Side-chain swaps in a minibinder against a Clostridioides difficile DUF3037 protein

The target was the DUF3037 domain-containing protein from Clostridioides difficile.

Target sequence: MINVQYSIFCYYPSVESKDSIALGILFYDKTNNICEFKTIKKLQKLKSFNDELDIDIVKLQLEAIKEEIQESVLRGNFDIKDYTKFYINELKFTEVVCMEINEEFQDFIDSCTKQYMPVIFD

Starting binder sequence: HHEQEFLLMRSFNAQLRDLYTYYYADHAKKGLTFNPDKGLGADELARKIRALEADKLNKVAAVKAQ

Modelled complex:
Amino acid sequence: MINVQYSIFCYYPSVESKDSIALGILFYDKTNNICEFKTIKKLQKLKSFNDELDIDIVKLQLEAIKEEIQESVLRGNFDIKDYTKFYINELKFTEVVCMEINEEFQDFIDSCTKQYMPVIFD
Amino acid sequence: HHEQEFLLMRSFNAQLRDLYTYYYADHAKKGLTFNPDKGLGADELARKIRALEADKLNKVAAVKAQ
Repeated sequence: MINVQYSIFCYYPSVESKDSIALGILFYDKTNNICEFKTIKKLQKLKSFNDELDIDIVKLQLEAIKEEIQESVLRGNFDIKDYTKFYINELKFTEVVCMEINEEFQDFIDSCTKQYMPVIFD
Repeated sequence: HHEQEFLLMRSFNAQLRDLYTYYYADHAKKGLTFNPDKGLGADELARKIRALEADKLNKVAAVKAQ
């Protein structure tokens, strides 16, 4: 059994919309100190919700988050609940889900990614 | 170019994290829970975040103009 934690990184298009769009999912295997940040591949589809959105800035932010997390895990000071408390305007992490799993970490990642990431934005 | 923009993003994220850390720690000292959306201090945090974002956008634009 391993202890896993995850949080969904979401885009909220406007105050007028209640909907969110999953941009990525942050996974942390607490037992083995392994972290993965899975992100969507087709960012251009975000323009259908807000055509003034700067896709290049969003892409840079996703890349920055990935490297920040990897560095923190390597230093041994990564705390997913602490990392996910800050907001970048319309971009924020959901509340962290904590659970134990009895499967391989990568298999859990694959199933969760299919569940939470919309096929259109994959 | 792209590396310069990436490093600017990393710097912005570090400054942003420092702001959030300050408000969470300050509230915790008082036995309070900071809510960045609507709690005490949330408007001040939002103003500081907007200033940081404007500074980041200006710096990114300057890099792209080179």

Nothing was measured in a lab, and every structure and effect described here was a computed prediction.

The first candidate carried E3R, near the start of the binder's first helix, where Glu3 had no lasting contact with the target. Relative to the starting design, the swap made the predicted interaction neither stronger nor weaker. Arg3 found no partner either, which probably explained why reversing the charge mattered so little. The starting sequence remained the working design.

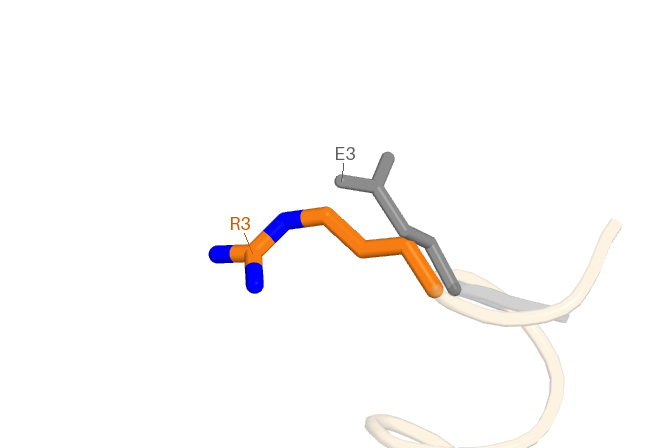
E3R, with the old side chain gray and the new one orange; target residues, blue in close-ups, are too distant to be drawn. Throughout, dashed lines are the polar contacts of just the one model drawn; the discussion ignores those that don't recur across predictions.

Y24E replaced a tyrosine farther along that helix, which rested against the target's Lys85. The variant's modelled interaction kept the strength of the working design. Glu24 formed a salt bridge with the same lysine, while binder Arg17 lost its bridge to target Glu68, so gains and losses may have cancelled. The swap was set aside.

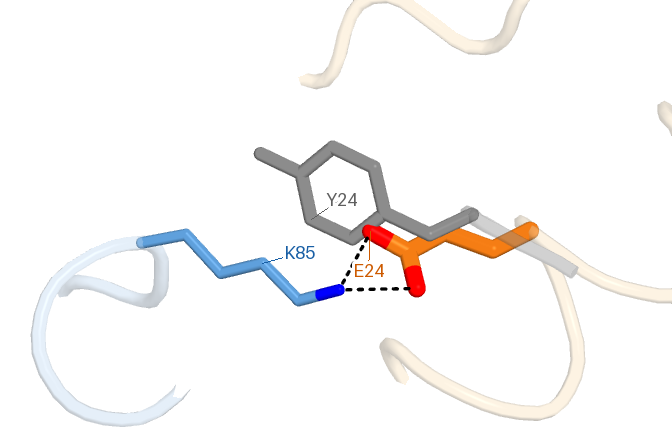
Y24E beside the target's Lys85.

The next candidate combined M9H+P36M+D37I+V60Y. Binder Met9 lay against the target's Leu60, Gln61 and Ala64. In the binder's loop, Pro36 and Asp37 both touched target Tyr87, the aspartate also hydrogen-bonding to it, while Val60 in the binder's second helix had no lasting contact. Predicted binding dropped sharply, and the candidate was discarded. It could not be placed reliably on the target, so no new contacts could be read. Disturbing two contact patches at once may have been too much, but no single swap could be blamed.

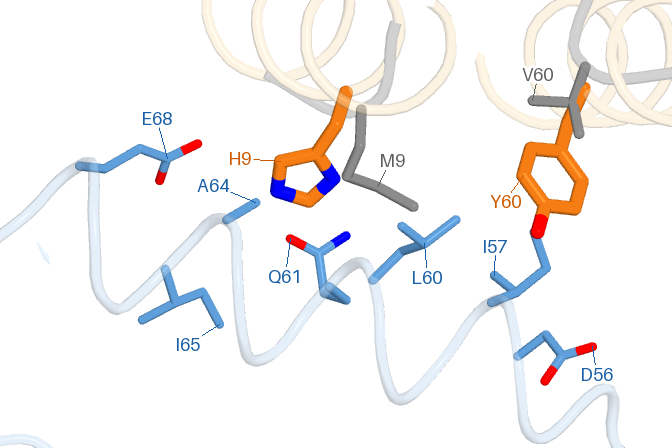
M9H and V60Y laid onto the earlier design's pose, near target residues including Ile57, Leu60, Gln61 and Ala64.

F6V shrank a first-helix side chain that lay across the target's Glu63, Ala64 and Glu67. Relative to the working design, it made the predicted interaction stronger. Val6 touched only Ala64, and binder Arg10 settled against target Glu67 while losing its salt bridge to Glu68. A bulky ring may have fitted poorly between two glutamates, although the contacts alone did not explain the gain. Val6 entered the working design.

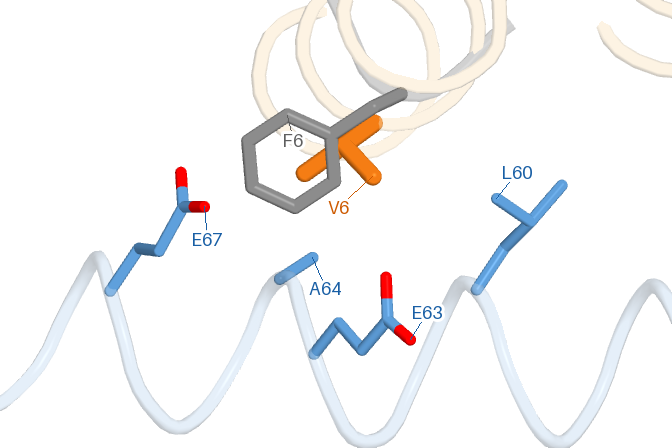
F6V with the target's Leu60, Glu63, Ala64 and Glu67.

E53L, in the second helix, removed a glutamate that hydrogen-bonded to the target's Asn89. The variant's computed interaction matched that of the working design. Leu53 only grazed target Ile88 and Asn89, and binder Tyr24 came away from target Lys85. The hydrogen bond was apparently worth little, as is common where water can compete for it. Glu53 stayed.

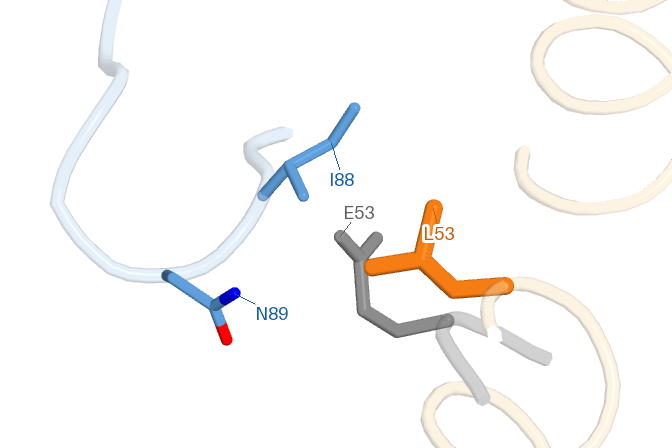
E53L near the target's Ile88 and Asn89.

N13F replaced an asparagine in the middle of the first helix that hydrogen-bonded to the target's Gln61 and Glu68. Binding fell steeply in the prediction, and Asn13 was retained. The variant had no dependable placement on the target. Phenylalanine can make neither hydrogen bond, and its ring was probably too large for this polar site.

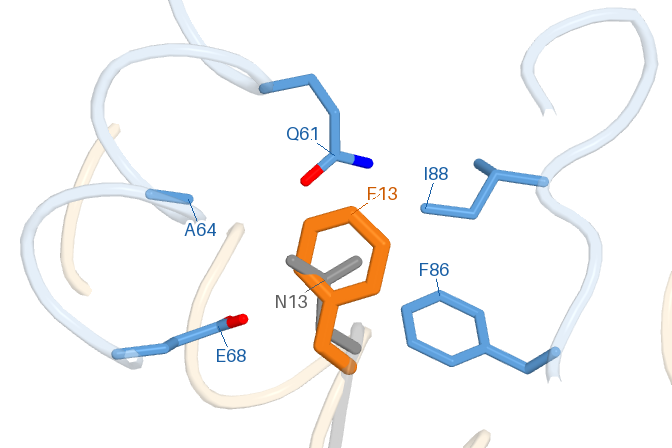
N13F laid onto the earlier design's pose, with the target's Gln61, Ala64, Glu68, Phe86 and Ile88.

Y24E was then tried alongside Val6, again replacing a tyrosine that leaned on target Lys85. It left the predicted interaction about as strong as in the working design. The salt bridge to Lys85 formed as before, but binder Tyr20 and Pro36 lost their contacts with target Tyr87, possibly offsetting it. The swap was not adopted.

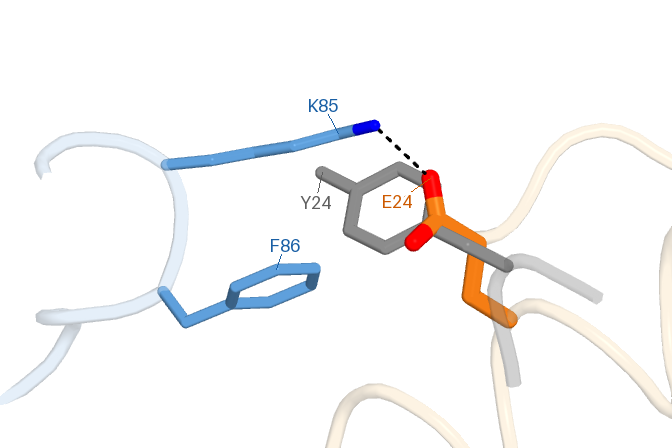
Y24E with the target's Lys85 and Phe86.

E3R+K56F changed binder Glu3, which had no regular partner, and Lys56 in the second helix, which just brushed the target's Ile57. The modelled interaction gained strength over the working design, and both swaps were kept. Arg3 now formed a salt bridge with target Glu67, and Phe56 sat against Ile57. Binder Arg17 also gained a hydrogen bond to the backbone of target Tyr83. An aromatic ring suits an isoleucine better than a charged lysine does, and E3R alone had been neutral earlier, but its new bridge meant that either swap could have contributed.

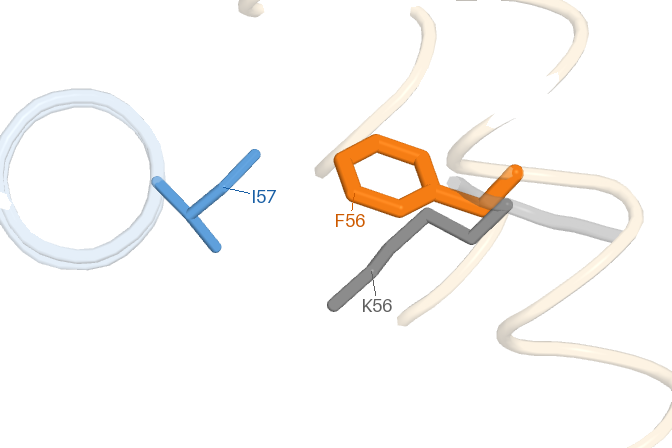
K56F beside the target's Ile57.

E5Y+M9N altered two first-helix residues that touched the target's Leu60, with Met9 also reaching Gln61 and Ala64. Predicted binding dropped, and the pair was rejected. Tyr5 and Asn9 kept the same partners, but binder His2 left target Glu63, and binder Lys64 lost its salt bridge to target Asp56. A short polar asparagine may have covered this largely nonpolar patch less well than methionine, though the two swaps were not separated.

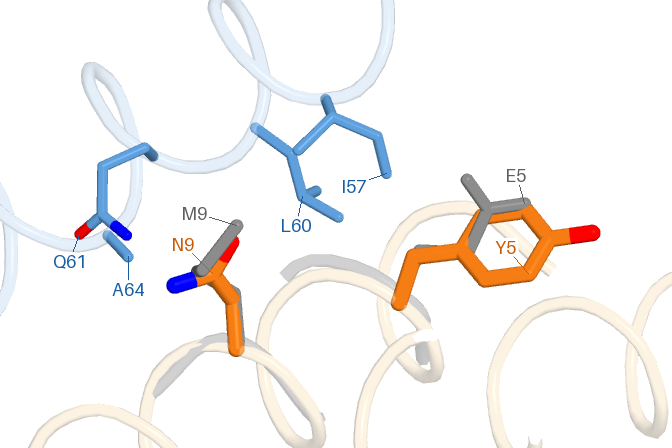
M9N and E5Y with the target's Ile57, Leu60, Gln61 and Ala64.

M9Y changed only the methionine lying over target Leu60, Gln61 and Ala64. Relative to the working design, it made the predicted interaction far weaker. Tyr9 kept those contacts, reached target Ile57 and hydrogen-bonded to Gln61, while binder Arg17 lost its bond to the backbone of target Tyr83. These contacts did not account for so large a loss; perhaps the rigid ring fitted badly where a flexible chain could adapt. Met9 stayed.

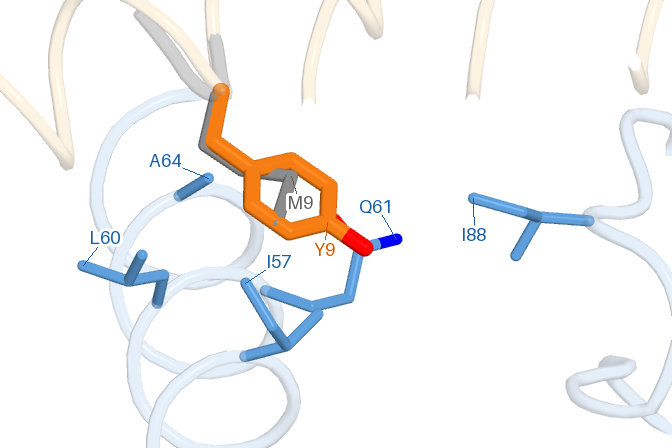
M9Y among the target's Ile57, Leu60, Gln61, Ala64 and Ile88.

R17K replaced a first-helix arginine that lay against the target's Tyr83 and Phe86 and hydrogen-bonded to the Tyr83 backbone. The variant kept the computed strength of the working design. Lys17 made no persistent contact, suggesting that the arginine's contacts were dispensable here, at least with the positive charge preserved. Arg17 remained.

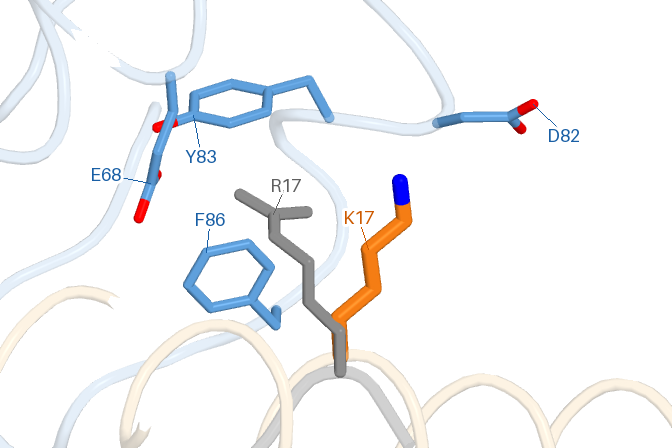
R17K near the target's Glu68, Asp82, Tyr83 and Phe86.

L16V+Y24E+D26E+A46Q made three swaps in the first helix and one in the second. Binder Leu16 touched the target's Ile88, whereas Tyr24, Asp26 and Ala46 had no stable target contact at this stage. Predicted binding rose, and all four were carried forward. Val16 still touched Ile88, Glu24 bridged to target Lys85, Gln46 grazed target Asn89, and Glu26 remained unengaged. The salt bridge may have helped, but Y24E alone had twice been neutral, so the gain could be assigned only to the set.

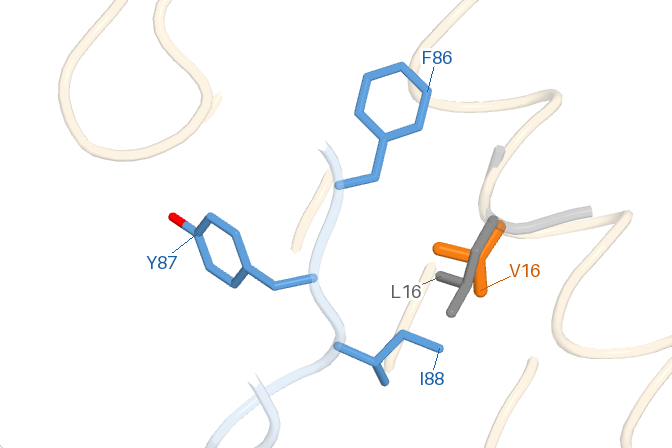
L16V with the target's Phe86, Tyr87 and Ile88.

I49Y replaced a second-helix isoleucine in glancing contact with the target's Ile88. It made the modelled interaction stronger than that of the working design and was adopted. Tyr49 rested on Ile88, joined by binder Tyr20, as binder Phe12 and Val16 moved off it. Binder Arg10 and Arg17 both gained salt bridges to target Glu68. The longer aromatic side chain probably reached the target's loop more fully and shifted how the first helix was seated.

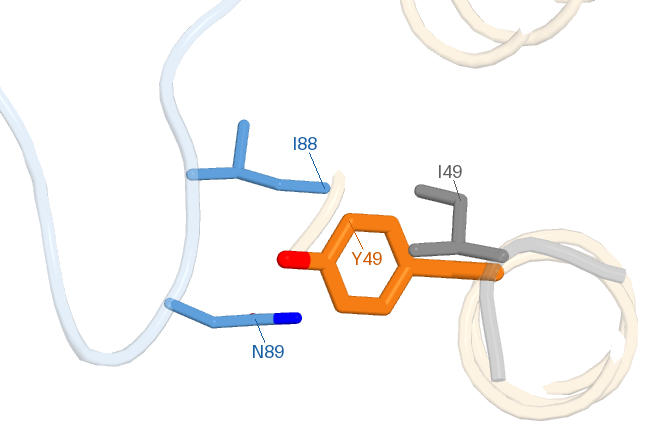
I49Y beside the target's Ile88 and Asn89.

R3L replaced the binder arginine that formed a salt bridge with target Glu67. The variant's predicted interaction stayed level with the working design. Leu3 found no lasting partner, while binder Val6 picked up a contact with target Ala64. A bridge so near the end of a helix may have contributed little. The swap was not kept.

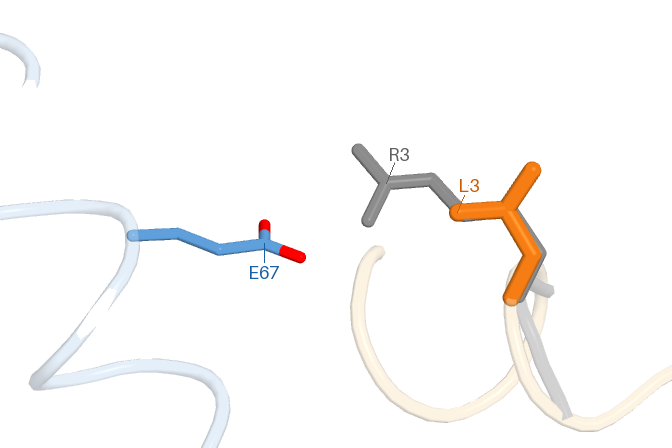
R3L near the target's Glu67.

R3E reversed the charge of that same partner of target Glu67, restoring the starting residue. Computed binding held steady. Glu3 did not engage the target, binder Val6 again met target Ala64, and binder Arg17 switched its bridge from target Glu68 to Asp82. With positive, nonpolar and negative residues faring alike, position 3 appeared tolerant. Arg3 stayed.

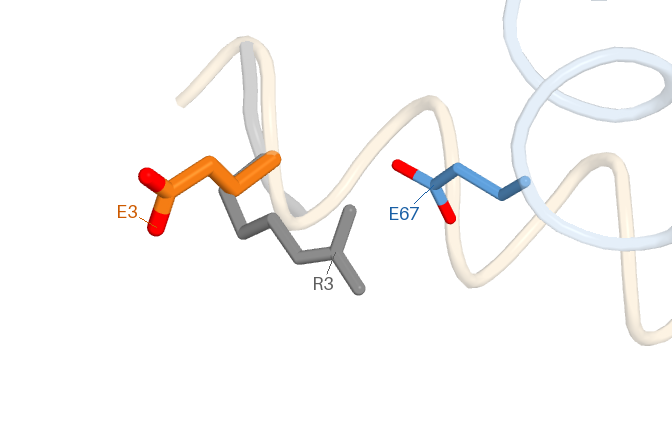
R3E near the target's Glu67.

Y49L put leucine in place of the binder tyrosine resting on target Ile88. Relative to the working design, the predicted interaction became weaker. Leu49 had no sustained contact, binder Tyr20 left Ile88, and binder Arg10 and Arg17 lost their bridges to target Glu68. This largely undid the changes seen with I49Y, suggesting that leucine, like isoleucine, lacked the necessary reach. Tyr49 was retained.

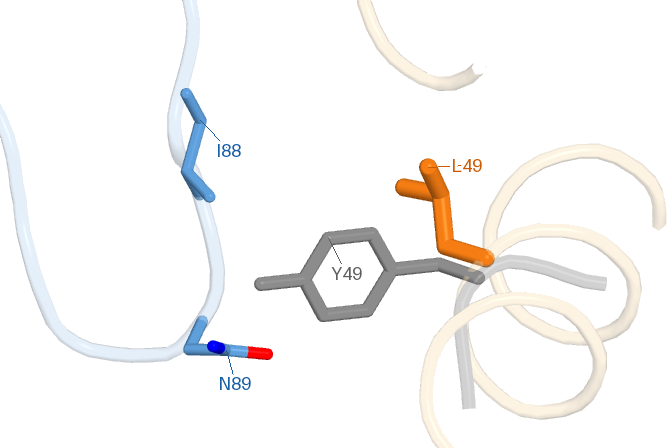
Y49L beside the target's Ile88 and Asn89.

V6N replaced the binder valine, which by then lay against target Glu63. The variant kept the modelled strength of the working design. Asn6 hydrogen-bonded to target Glu67, while binder Val60 lost touch with target Leu60. As asparagine matched valine, and valine had outdone phenylalanine, size seemed to matter more here than polarity. Val6 remained.

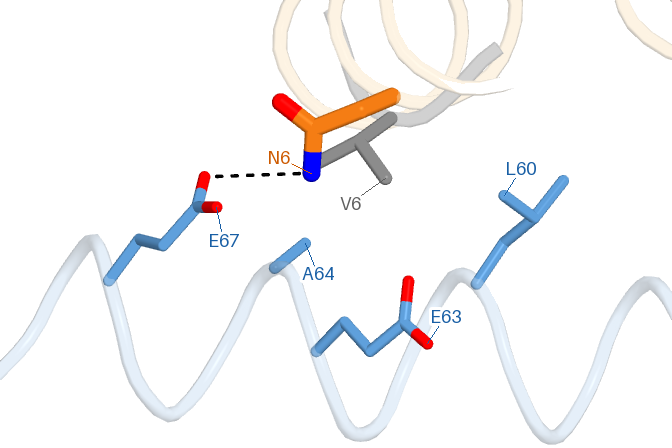
V6N with the target's Leu60, Glu63, Ala64 and Glu67.

M9A+Y20F changed binder Met9, over target Leu60, Gln61 and Ala64, and binder Tyr20, against target Phe86 and Ile88. Binding declined in the prediction, and neither swap was kept. Ala9 reached only Leu60, and Phe20 held Phe86 but traded Ile88 for Tyr87. Binder Pro36 also left Ile88, and binder Arg10 lost its bridge to target Glu68. The space vacated by methionine was a plausible cause, though the missing hydroxyl could also have mattered.

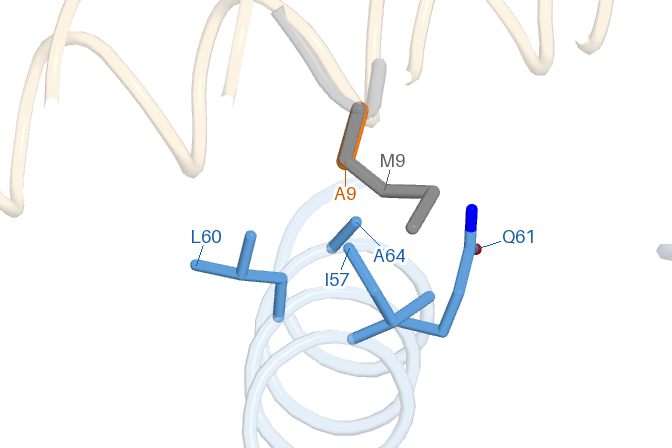
M9A with the target's Ile57, Leu60, Gln61 and Ala64.

E5H+R17N replaced binder Glu5, which touched target Leu60, and binder Arg17, which bridged to target Glu68 and leaned on Phe86. The pair made the predicted interaction weaker than that of the working design and was dropped. His5 still touched Leu60 and Asn17 still touched Phe86, but Glu68 lost its bridges from both position 17 and binder Arg10. Losing positive charge there was a likely reason, consistent with lysine's earlier tolerance, although neither swap was tested alone.

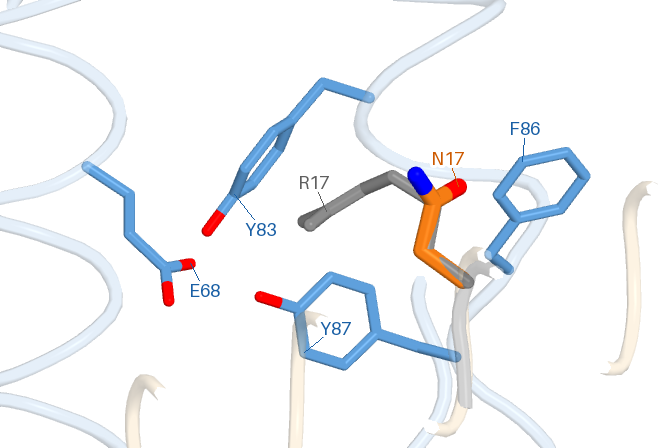
R17N near the target's Glu68, Tyr83, Phe86 and Tyr87.

The best design overall carried E3R+F6V+L16V+Y24E+D26E+A46Q+I49Y+K56F. Its predicted binding ranked far above that of the start, and its interface was modelled with confidence.

Final binder sequence: HHRQEVLLMRSFNAQVRDLYTYYEAEHAKKGLTFNPDKGLGADELQRKYRALEADFLNKVAAVKAQ

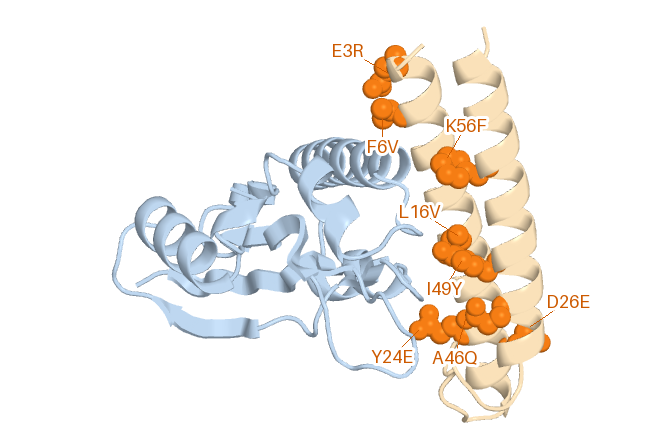
The whole final complex, with the target pale blue, the binder pale orange and the side chains that differ from the start as orange spheres.

The predictions favored a first helix that matched the target patch by patch. Flexible binder Met9 covered target Leu60, Gln61 and Ala64, and small, polar binder Asn13 hydrogen-bonded to target Gln61 and Glu68. Positive side chains at binder positions 10 and 17 met the target's acidic stretch, both reaching Glu68 and Arg10 also bridging to Glu67 and Glu71. Position 6 did best with a compact residue.

Around that core, the predictions favored aromatic rings against the target's nonpolar residues: binder Tyr49 on Ile88 and, less firmly established, binder Tyr20 on Phe86 and Ile88 and binder Phe56 on Ile57. Polar contacts from binder positions 3, 24 and 53 made little difference on their own. The models argued against a ring at binder positions 6, 9 or 13 and a shorter aliphatic residue at 49, and, from combined swaps only, against shortening Met9 or removing the positive charge at 17.